Engineer: The target is a polymerase beta nucleotidyltransferase domain-containing protein from Alteromonadales, possibly just one domain of it.

Its sequence is: MSNNIFQQIVNFLQKNSDIEVVWLYGSHAKGTAQPHSDIDLAIAFKNFDLSSFDKRLRPKELELEISNALSLNEQLISIVDINLIPSYLAFNIIEYGCVILGKNSLRAMKEQQRIYSQFEFEMIASKHD

The starting design, a 67-residue minibinder, is: DDGRIKAALVRYEFIMLFRDQFPEDAEEFARLFRQALAAPPEEREALFRQMKDIEIRVYKRVKAERQ

The predicted pose of the binder on its target:
Amino acid sequence: MSNNIFQQIVNFLQKNSDIEVVWLYGSHAKGTAQPHSDIDLAIAFKNFDLSSFDKRLRPKELELEISNALSLNEQLISIVDINLIPSYLAFNIIEYGCVILGKNSLRAMKEQQRIYSQFEFEMIASKHD
Amino acid sequence: DDGRIKAALVRYEFIMLFRDQFPEDAEEFARLFRQALAAPPEEREALFRQMKDIEIRVYKRVKAERQ
């Protein structure tokens, strides 16, 4: 389905050398999406040599670049950086979401290991507080 | 839903980076977020969309100022 919205998004993102993994999460990953539901994406970015400020701007810039390139409503696509979100959200993304770019990559495995370990540690710490 | 609230927290963190530069936008966002937390699920979607409008507006202002 080369013309569906998800394929168009993947094709656009594949051209960006700063993107190593993309997860789809939220209602579209759960199969509960409505026609105008947000498309929720999490991304593992390659370049860590940006300032903290620029790393936090990068997901928003990409949302708007995709929306412009594909003539989409600016509200439709939400992007988070998998390395800059709360542990519980990251866990839900890898547990209940799906990889749409970079499946079986070394980076995808490394992020999964990090996120499971961090989430397990935080659950144990909160239980014993 | 729980995942949408968590995603809204990420948007809140983004807006708070600019609270000194755009205090009125940060306050409006925070007010909408508190409303969304108190609202029944069927009313949250409109509030989350308003919050995203603020986020986009702030980013565009930040981008314009960095040129």
């Amino acid at each position: 389905m080369s013309n569906n919205i998800f394929q168009q998004i993947v094709n656009f993102l594949q051209k960006n050398s700063d993107i190593e993994v993309v997860w789809l999460y939220g209602s579209h990953a759960k199969g509960t999406a409505q026609p105008h539901s947000d498309i929720d994406l999490a991304i593992a970015f390659k370049n860590f040599d940006l300032s903290s400020f620029d790393k936090r701007l990068r997901p928003k810039e990409l949302e708007l670049e995709i929306s412009n390139a594909l003539s989409l409503n600016e509200q439709l696509i939400s992007i988070v950086d998998i390395n800059l979100i709360p542990s519980y959200l990251a866990f839900n993304i890898i547990e209940y979401g799906c990889v749409i770019l970079g499946k079986n990559s070394l980076r995808a495995m490394k992020e999964q290991q990090r996120i499971y370990s961090q989430f397990e540690f935080e659950m144990i710490a909160s239980k014993h507080d | 839903d729980d995942g949408r609230i968590k995603a809204a927290l990420v948007r809140y963190e983004f807006i708070m980076l600019f609270r000194d530069q755009f205090p009125e936008d940060a306050e409006e966002f925070a007010r909408l977020f508190r409303q969304a937390l108190a609202a029944p699920p069927e009313e949250r979607e409109a509030l989350f969309r308003q919050m995203k409008d603020i986020e986009i507006r702030v980013y565009k202002r930040v981008k314009a100022e960095r040129q």

What does the site look like?

Analyst: It includes a helical stretch from target F53 to L64, a loop and strand around E74 to S78, a largely nonpolar patch from I85 to L89, and Y25, D38 and D40. The binder meets it mainly with helices 1 and 3. Every structure and binding outcome here is computed, not measured.

Engineer: The first trial changes D to I at position 1, R to K at position 49 and R to W at position 66. What do the originals touch?

Analyst: Binder D1, in a loop, forms a salt bridge with target K30. On helix 3, R49 pairs with target D38 and hydrogen-bonds to H36 and Q75, while binder R66 meets target F53 and D54. Predicted affinity falls sharply. The model cannot place this variant reliably, so contacts cannot explain the loss, and the starting design stays.

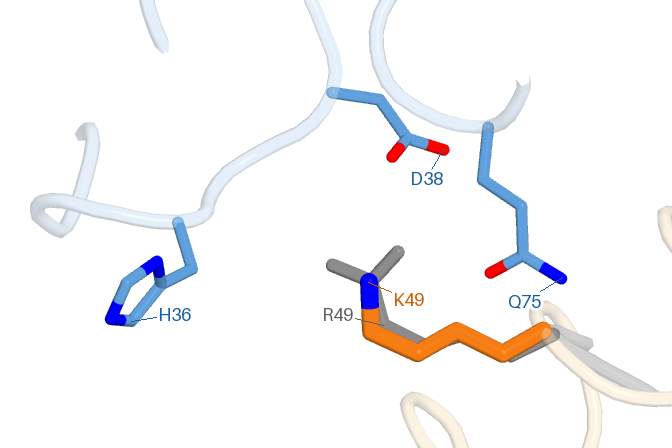
R to K at position 49 with target H36, D38 and Q75, showing the old side chain in gray, the new in orange and target residues in blue. Dashes in these pictures mark polar contacts in a single prediction; the text follows the consensus of the predictions, so the two can differ.

Engineer: What about D to N at position 2, E to Q at position 13 and F to W at position 18?

Analyst: On helix 1, D2 grazes target Y88, E13 pairs with target R56, and F18 rests on target F53 and L57. The variant is predicted to bind worse and is dropped. Tryptophan keeps the same partners, but N2 has no stable contact and Q13 only brushes target L84. The lost salt bridge or the bulkier ring may be responsible.

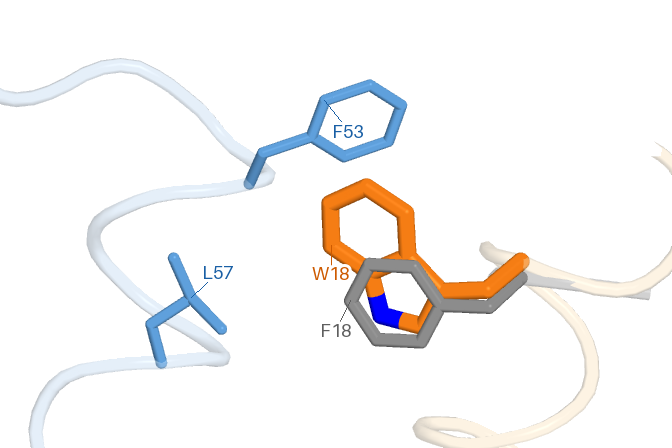
F to W at position 18, with target F53 and L57.

Engineer: Next come K to L at position 6, K to L at position 52 and E to D at position 55.

Analyst: Binder K6 lies against target Y88. On helix 3, K52 hydrogen-bonds to target S78 and the backbone of Q75 and I77, and binder E55 pairs with target K60. The modelled interface deteriorates, so none is kept. L6 adds target L89 and D55 retains its salt bridge, though near the like-charged target E63. L52 loses all of lysine's hydrogen bonds, a plausible cause that this trial does not isolate.

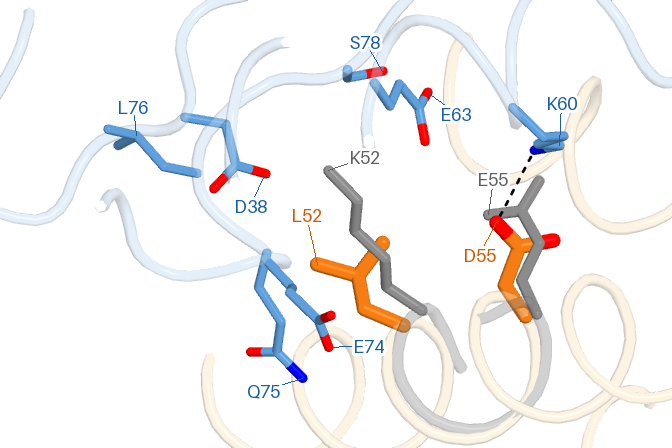
K to L at position 52 and E to D at position 55, with target K60, E63, Q75 and S78.

Engineer: How about A to Q at position 7 with L to Q at position 37?

Analyst: A7 on helix 1 just reaches target L89, and L37 on helix 2 has no lasting target contact. Predicted affinity rises, making this the best design so far. Q7 lies against target Y25 and hydrogen-bonds to both Y25 and D40, while binder Q37 stays off the interface. An amide reaching polar partners that alanine cannot is the likelier explanation, although the substitutions come together.

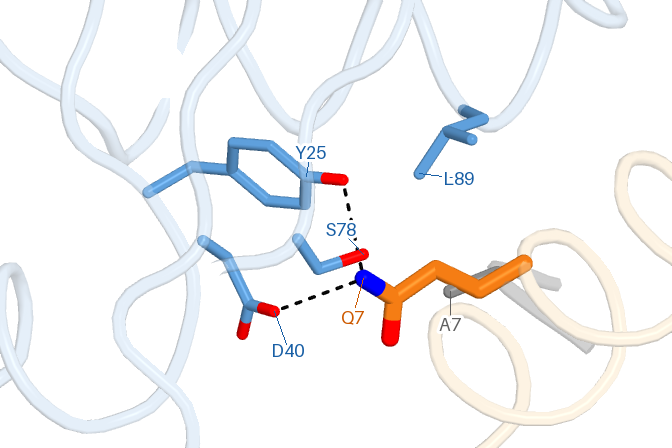
A to Q at position 7, with target Y25, D40, S78 and L89.

Engineer: On that background, what does R to K at position 4 do?

Analyst: R4 on helix 1 forms a salt bridge with target D38. Predicted affinity is about unchanged, and arginine stays. Lysine pairs with target D40 instead, apparently trading one acidic partner for a comparable one.

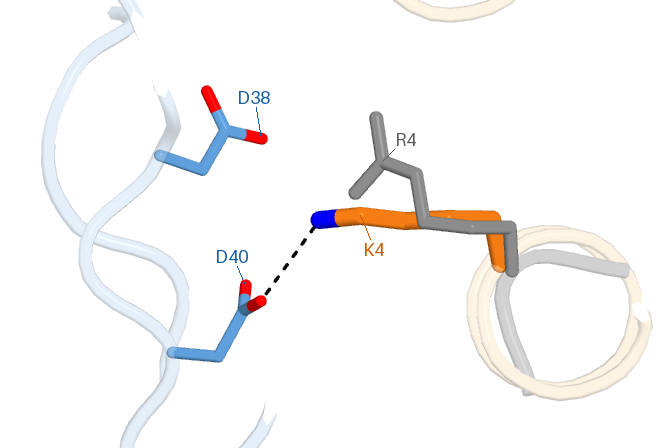
R to K at position 4, with target D38 and D40.

Engineer: And Y to T at position 59?

Analyst: Y59 on helix 3 spreads over target L57, K60, E61 and L64. The variant is expected to be a stronger binder and is carried forward. Threonine touches only target K60 and L64, but binder K52 gains a salt bridge with target E63, and binder V62 reaches target L57 as F18 leaves it. The smaller side chain may let helix 3 settle more comfortably, even though binder R11 now approaches the positive target K60.

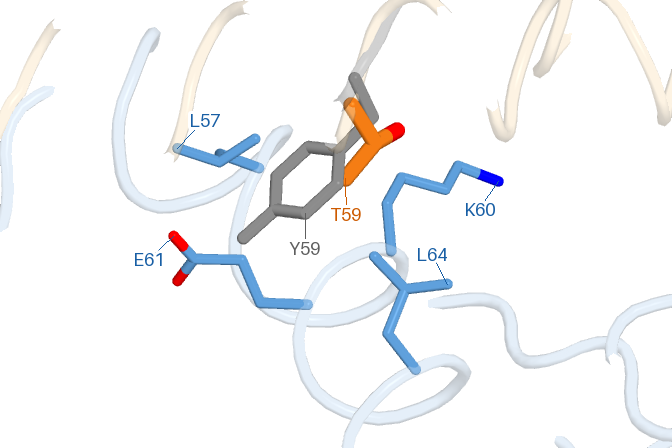
Y to T at position 59, with target L57, K60, E61 and L64.

Engineer: Helix 3 then takes K to R at position 52, D to S at position 53 and K to R at position 60.

Analyst: Binder K52 engages target E63, Q75, I77 and S78, binder D53 hydrogen-bonds to target Q75, and binder K60 meets target L64 and E74. The modelled interface is about as good as before, so these are not adopted. Both arginines preserve the salt bridges, R52 swaps a hydrogen bond to target S78 for one to the E74 backbone, and serine still bonds to Q75. Similar chemistry seems to do a similar job.

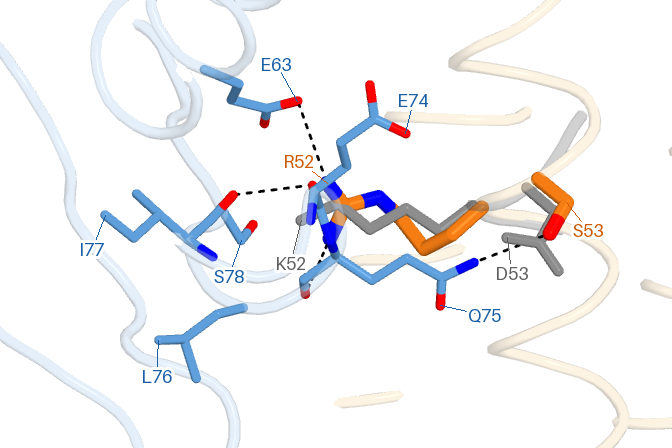
K to R at position 52 and D to S at position 53, with target E63, E74, Q75, I77 and S78.

Engineer: What follows from D to R at position 2, G to V at position 3 and D to A at position 53?

Analyst: Binder D2 and G3 only skim target Y88 and L89 respectively, and D53 has its hydrogen bond to target Q75. Predicted affinity increases, and all three join the best design so far. R2 now rests on target Y88 and V3 on target Y25 and N92, while A53 hardly reaches target Q75. Binder Q7 and V10 also gain contact with target L89 and P86. Fuller packing along helix 1 probably helps, but no single substitution can take the credit.

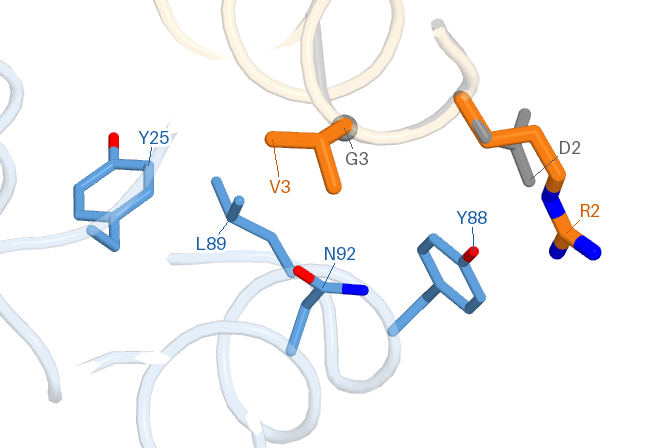
G to V at position 3 and D to R at position 2, with target Y25, Y88, L89 and N92.

Engineer: What of Q to G at position 7 with V to E at position 62?

Analyst: Binder Q7 bonds to target Y25 and D40 and touches L89, while V62 on helix 3 sits against target L57. This is expected to be a weaker binder and is set aside. Glycine loses those hydrogen bonds and may loosen the helix, and E62 puts a charge against the nonpolar target F53 and L57. Either could account for the decline.

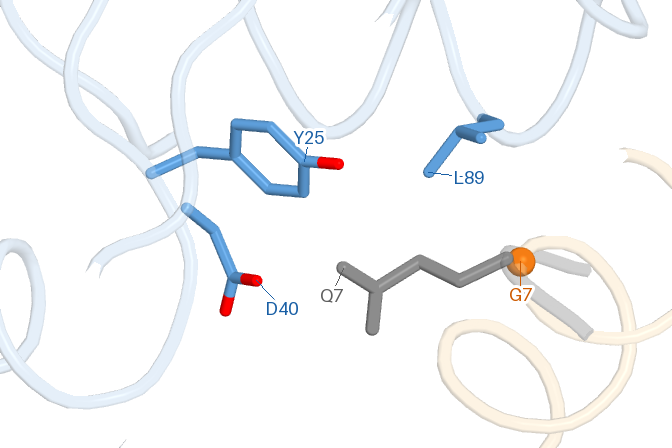
Q to G at position 7, with target Y25, D40 and L89.

Engineer: Then there is E to D at position 24 with E to A at position 55.

Analyst: E24 on helix 2 has no regular target partner, while E55 pairs with target K60 but lies near the acidic E63. Predicted affinity holds level, and both glutamates stay. Neither new residue keeps contact with the target. Removing an attraction and a repulsion together may roughly cancel out.

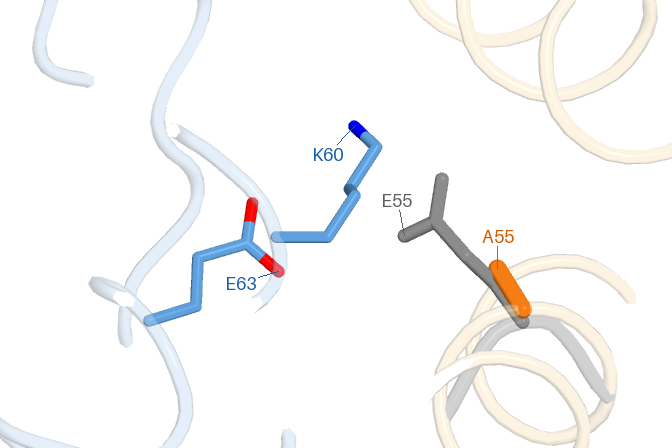
E to A at position 55, with target K60 and E63.

Engineer: How does K to A at position 63 fare?

Analyst: K63 on helix 3 leans on target E61. The variant is predicted to bind about as well and is not retained. Alanine scarcely reaches that glutamate, suggesting the contact contributes little.

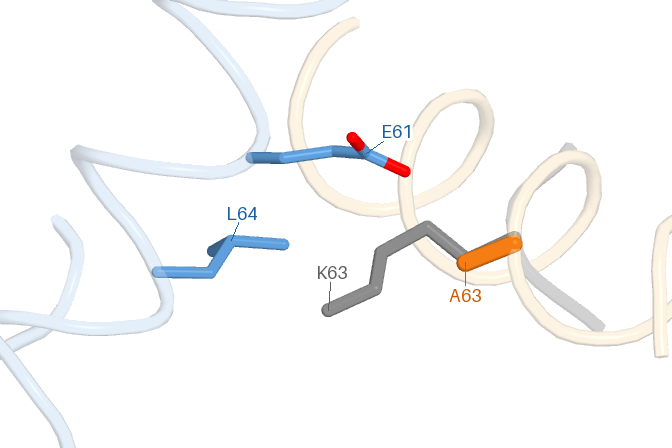
K to A at position 63, with target E61 and L64.

Engineer: And L to W at position 9?

Analyst: L9 on helix 1 makes glancing contact with target P86. The modelled interface neither improves nor deteriorates, so leucine stays. Tryptophan lies against the proline, but binder V10 loses its own contact there, so one may simply replace the other.

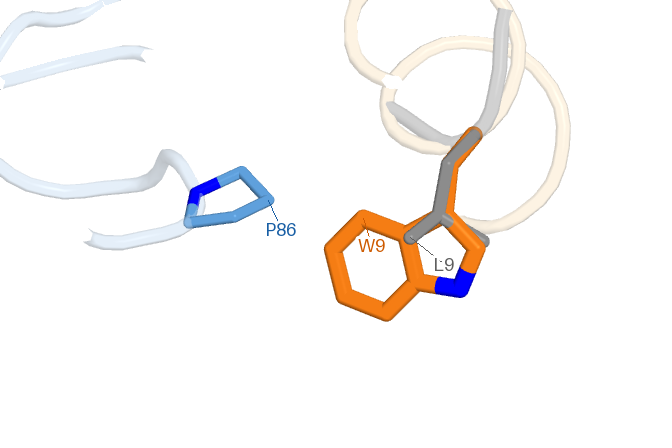
L to W at position 9, with target P86.

Engineer: What happens with A to Y at position 53?

Analyst: Binder A53 sits at the fringe of target Q75. Predicted affinity stays much the same, and alanine remains. Tyrosine also only brushes that residue, so the ring seems to find nothing useful to cover.

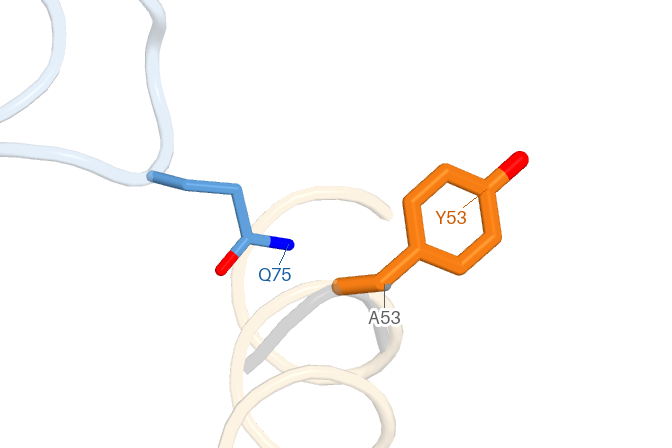
A to Y at position 53, with target Q75.

Engineer: Next is F to L at position 18 with R to F at position 66.

Analyst: Binder F18 touches target F53, and binder R66 lies across target F53 and L57 while pairing with D54. The variant is expected to be a comparable binder and is not taken forward. Leucine keeps the F53 contact, whereas F66 has no steady partner. Binder V62 now reaches target F53, which may offset the loss.

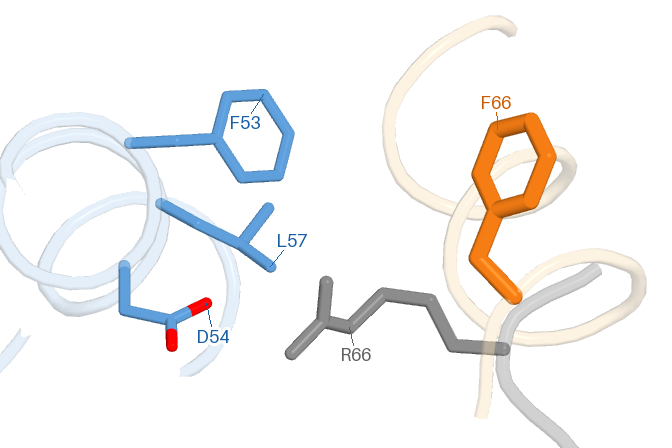
R to F at position 66, with target F53, D54 and L57.

Engineer: What about R to Y at position 4 and R to S at position 49?

Analyst: Binder R4 pairs with target D38, and R49 uses its backbone to hydrogen-bond to target Q75. Predicted affinity shows no clear shift, so both arginines remain. Tyrosine bonds to target D40 and the S27 backbone, perhaps compensating for the lost salt bridge and for reduced packing by binder Q7. Serine keeps the backbone bond, which needs no particular side chain.

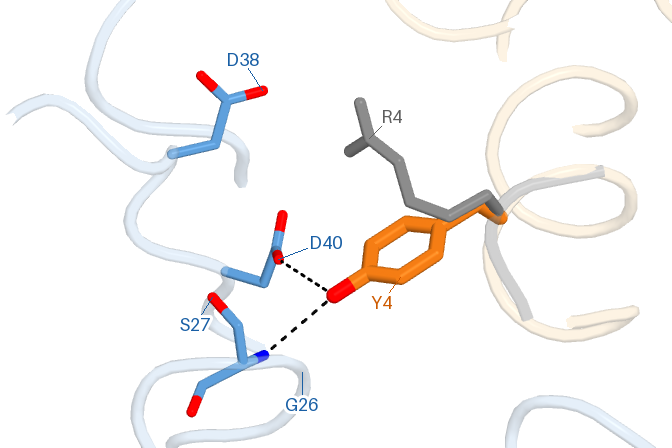
R to Y at position 4, with target G26, S27, D38 and D40.

Engineer: How does I to K at position 56 compare?

Analyst: I56 on helix 3 rests against target E74. The variant is predicted to bind similarly, and isoleucine is kept. Lysine adds a salt bridge to target E63 and a hydrogen bond to the E74 backbone. Meanwhile binder K52 trades its bonds to target I77 and S78 for a salt bridge with D38, so gains and losses may balance.

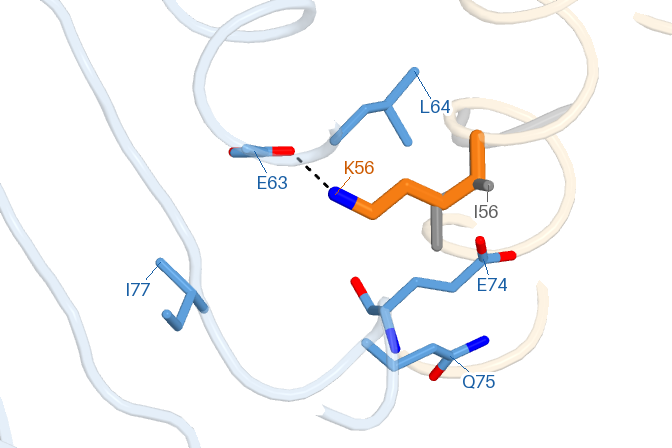
I to K at position 56, with target E63, L64, E74, Q75 and I77.

Engineer: And E to D at position 13?

Analyst: In the best design so far, binder E13 no longer holds target R56 or any other partner. Predicted affinity is essentially unaltered, and glutamate stays. Aspartate makes no lasting contact either, which probably explains the indifference.

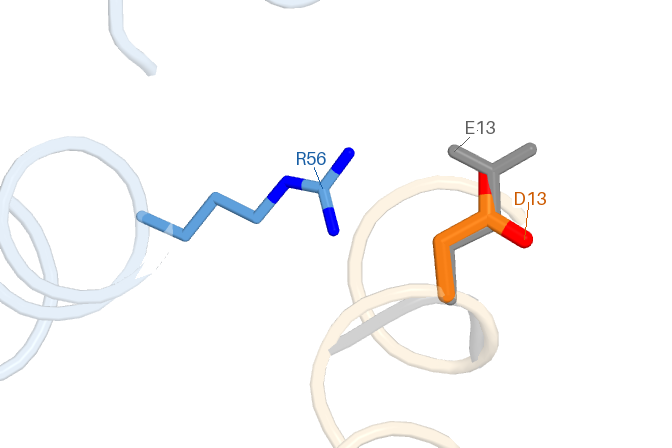
E to D at position 13, with target R56.

Engineer: What comes of R to M at position 2 with K to L at position 6?

Analyst: Binder R2 lies on target Y88, and K6 on target P86, Y88 and L89. The modelled interface is of similar quality, and neither substitution is adopted. Both new residues keep those partners, although binder Q7 and V10 lose some packing. These positions appear to supply nonpolar surface more than charge.

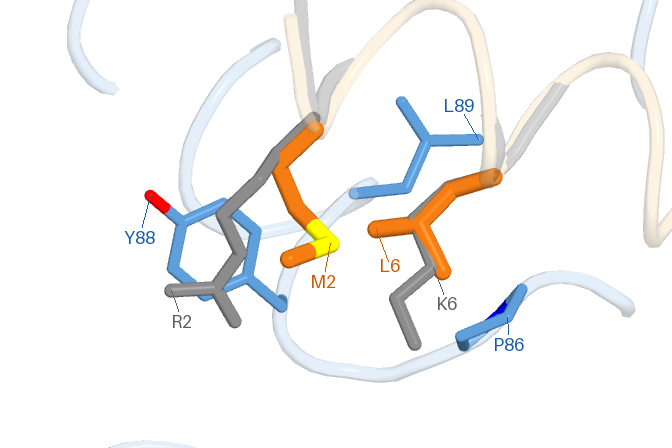
K to L at position 6 and R to M at position 2, with target P86, Y88 and L89.

Engineer: Which design comes out best overall?

Analyst: It is the one from the eighth trial, carrying R2, V3, Q7, Q37, A53 and T59, and it is predicted to bind far better than the start, with a confidently modelled interface.

Its sequence is: DRVRIKQALVRYEFIMLFRDQFPEDAEEFARLFRQAQAAPPEEREALFRQMKAIEIRVTKRVKAERQ

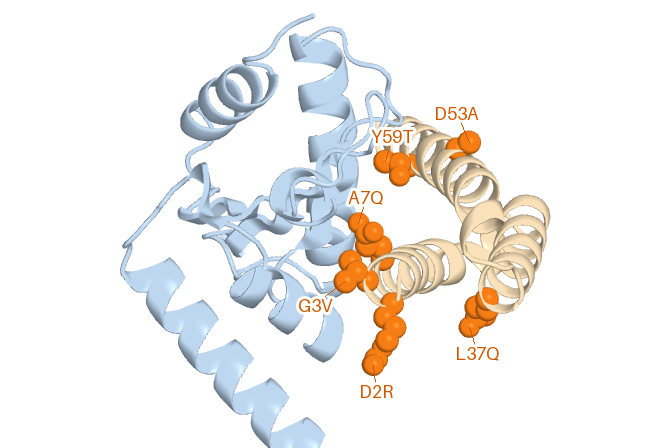
The whole final complex, with the target in pale blue, the binder in pale orange and side chains that differ from the start as orange spheres.

Engineer: So what does this target want from a binder?

Analyst: On helix 1, the predictions favor side chains with nonpolar surface at positions 2, 3, 6 and 10, covering target Y25 and the patch around Y88, and a glutamine at position 7 bonding to target Y25 and D40. Binder F14, L17 and F18 cover the target helix around F53 and R56, though positions 10, 14 and 17 are never varied.

On helix 3, they favor a positive hydrogen-bond donor at position 52 for target E63 and the backbone around Q75, compact threonine over tyrosine at position 59, and a nonpolar residue at position 62 against target L57. Binder positions 4, 9, 53, 56 and 63 tolerate the single substitutions tried.

The changes to avoid are less certain, because each comes in combination: leucine at position 52, glycine at 7, glutamate at 62, tryptophan at 18, and altering the salt-bridging residues at 1, 49 and 66 together.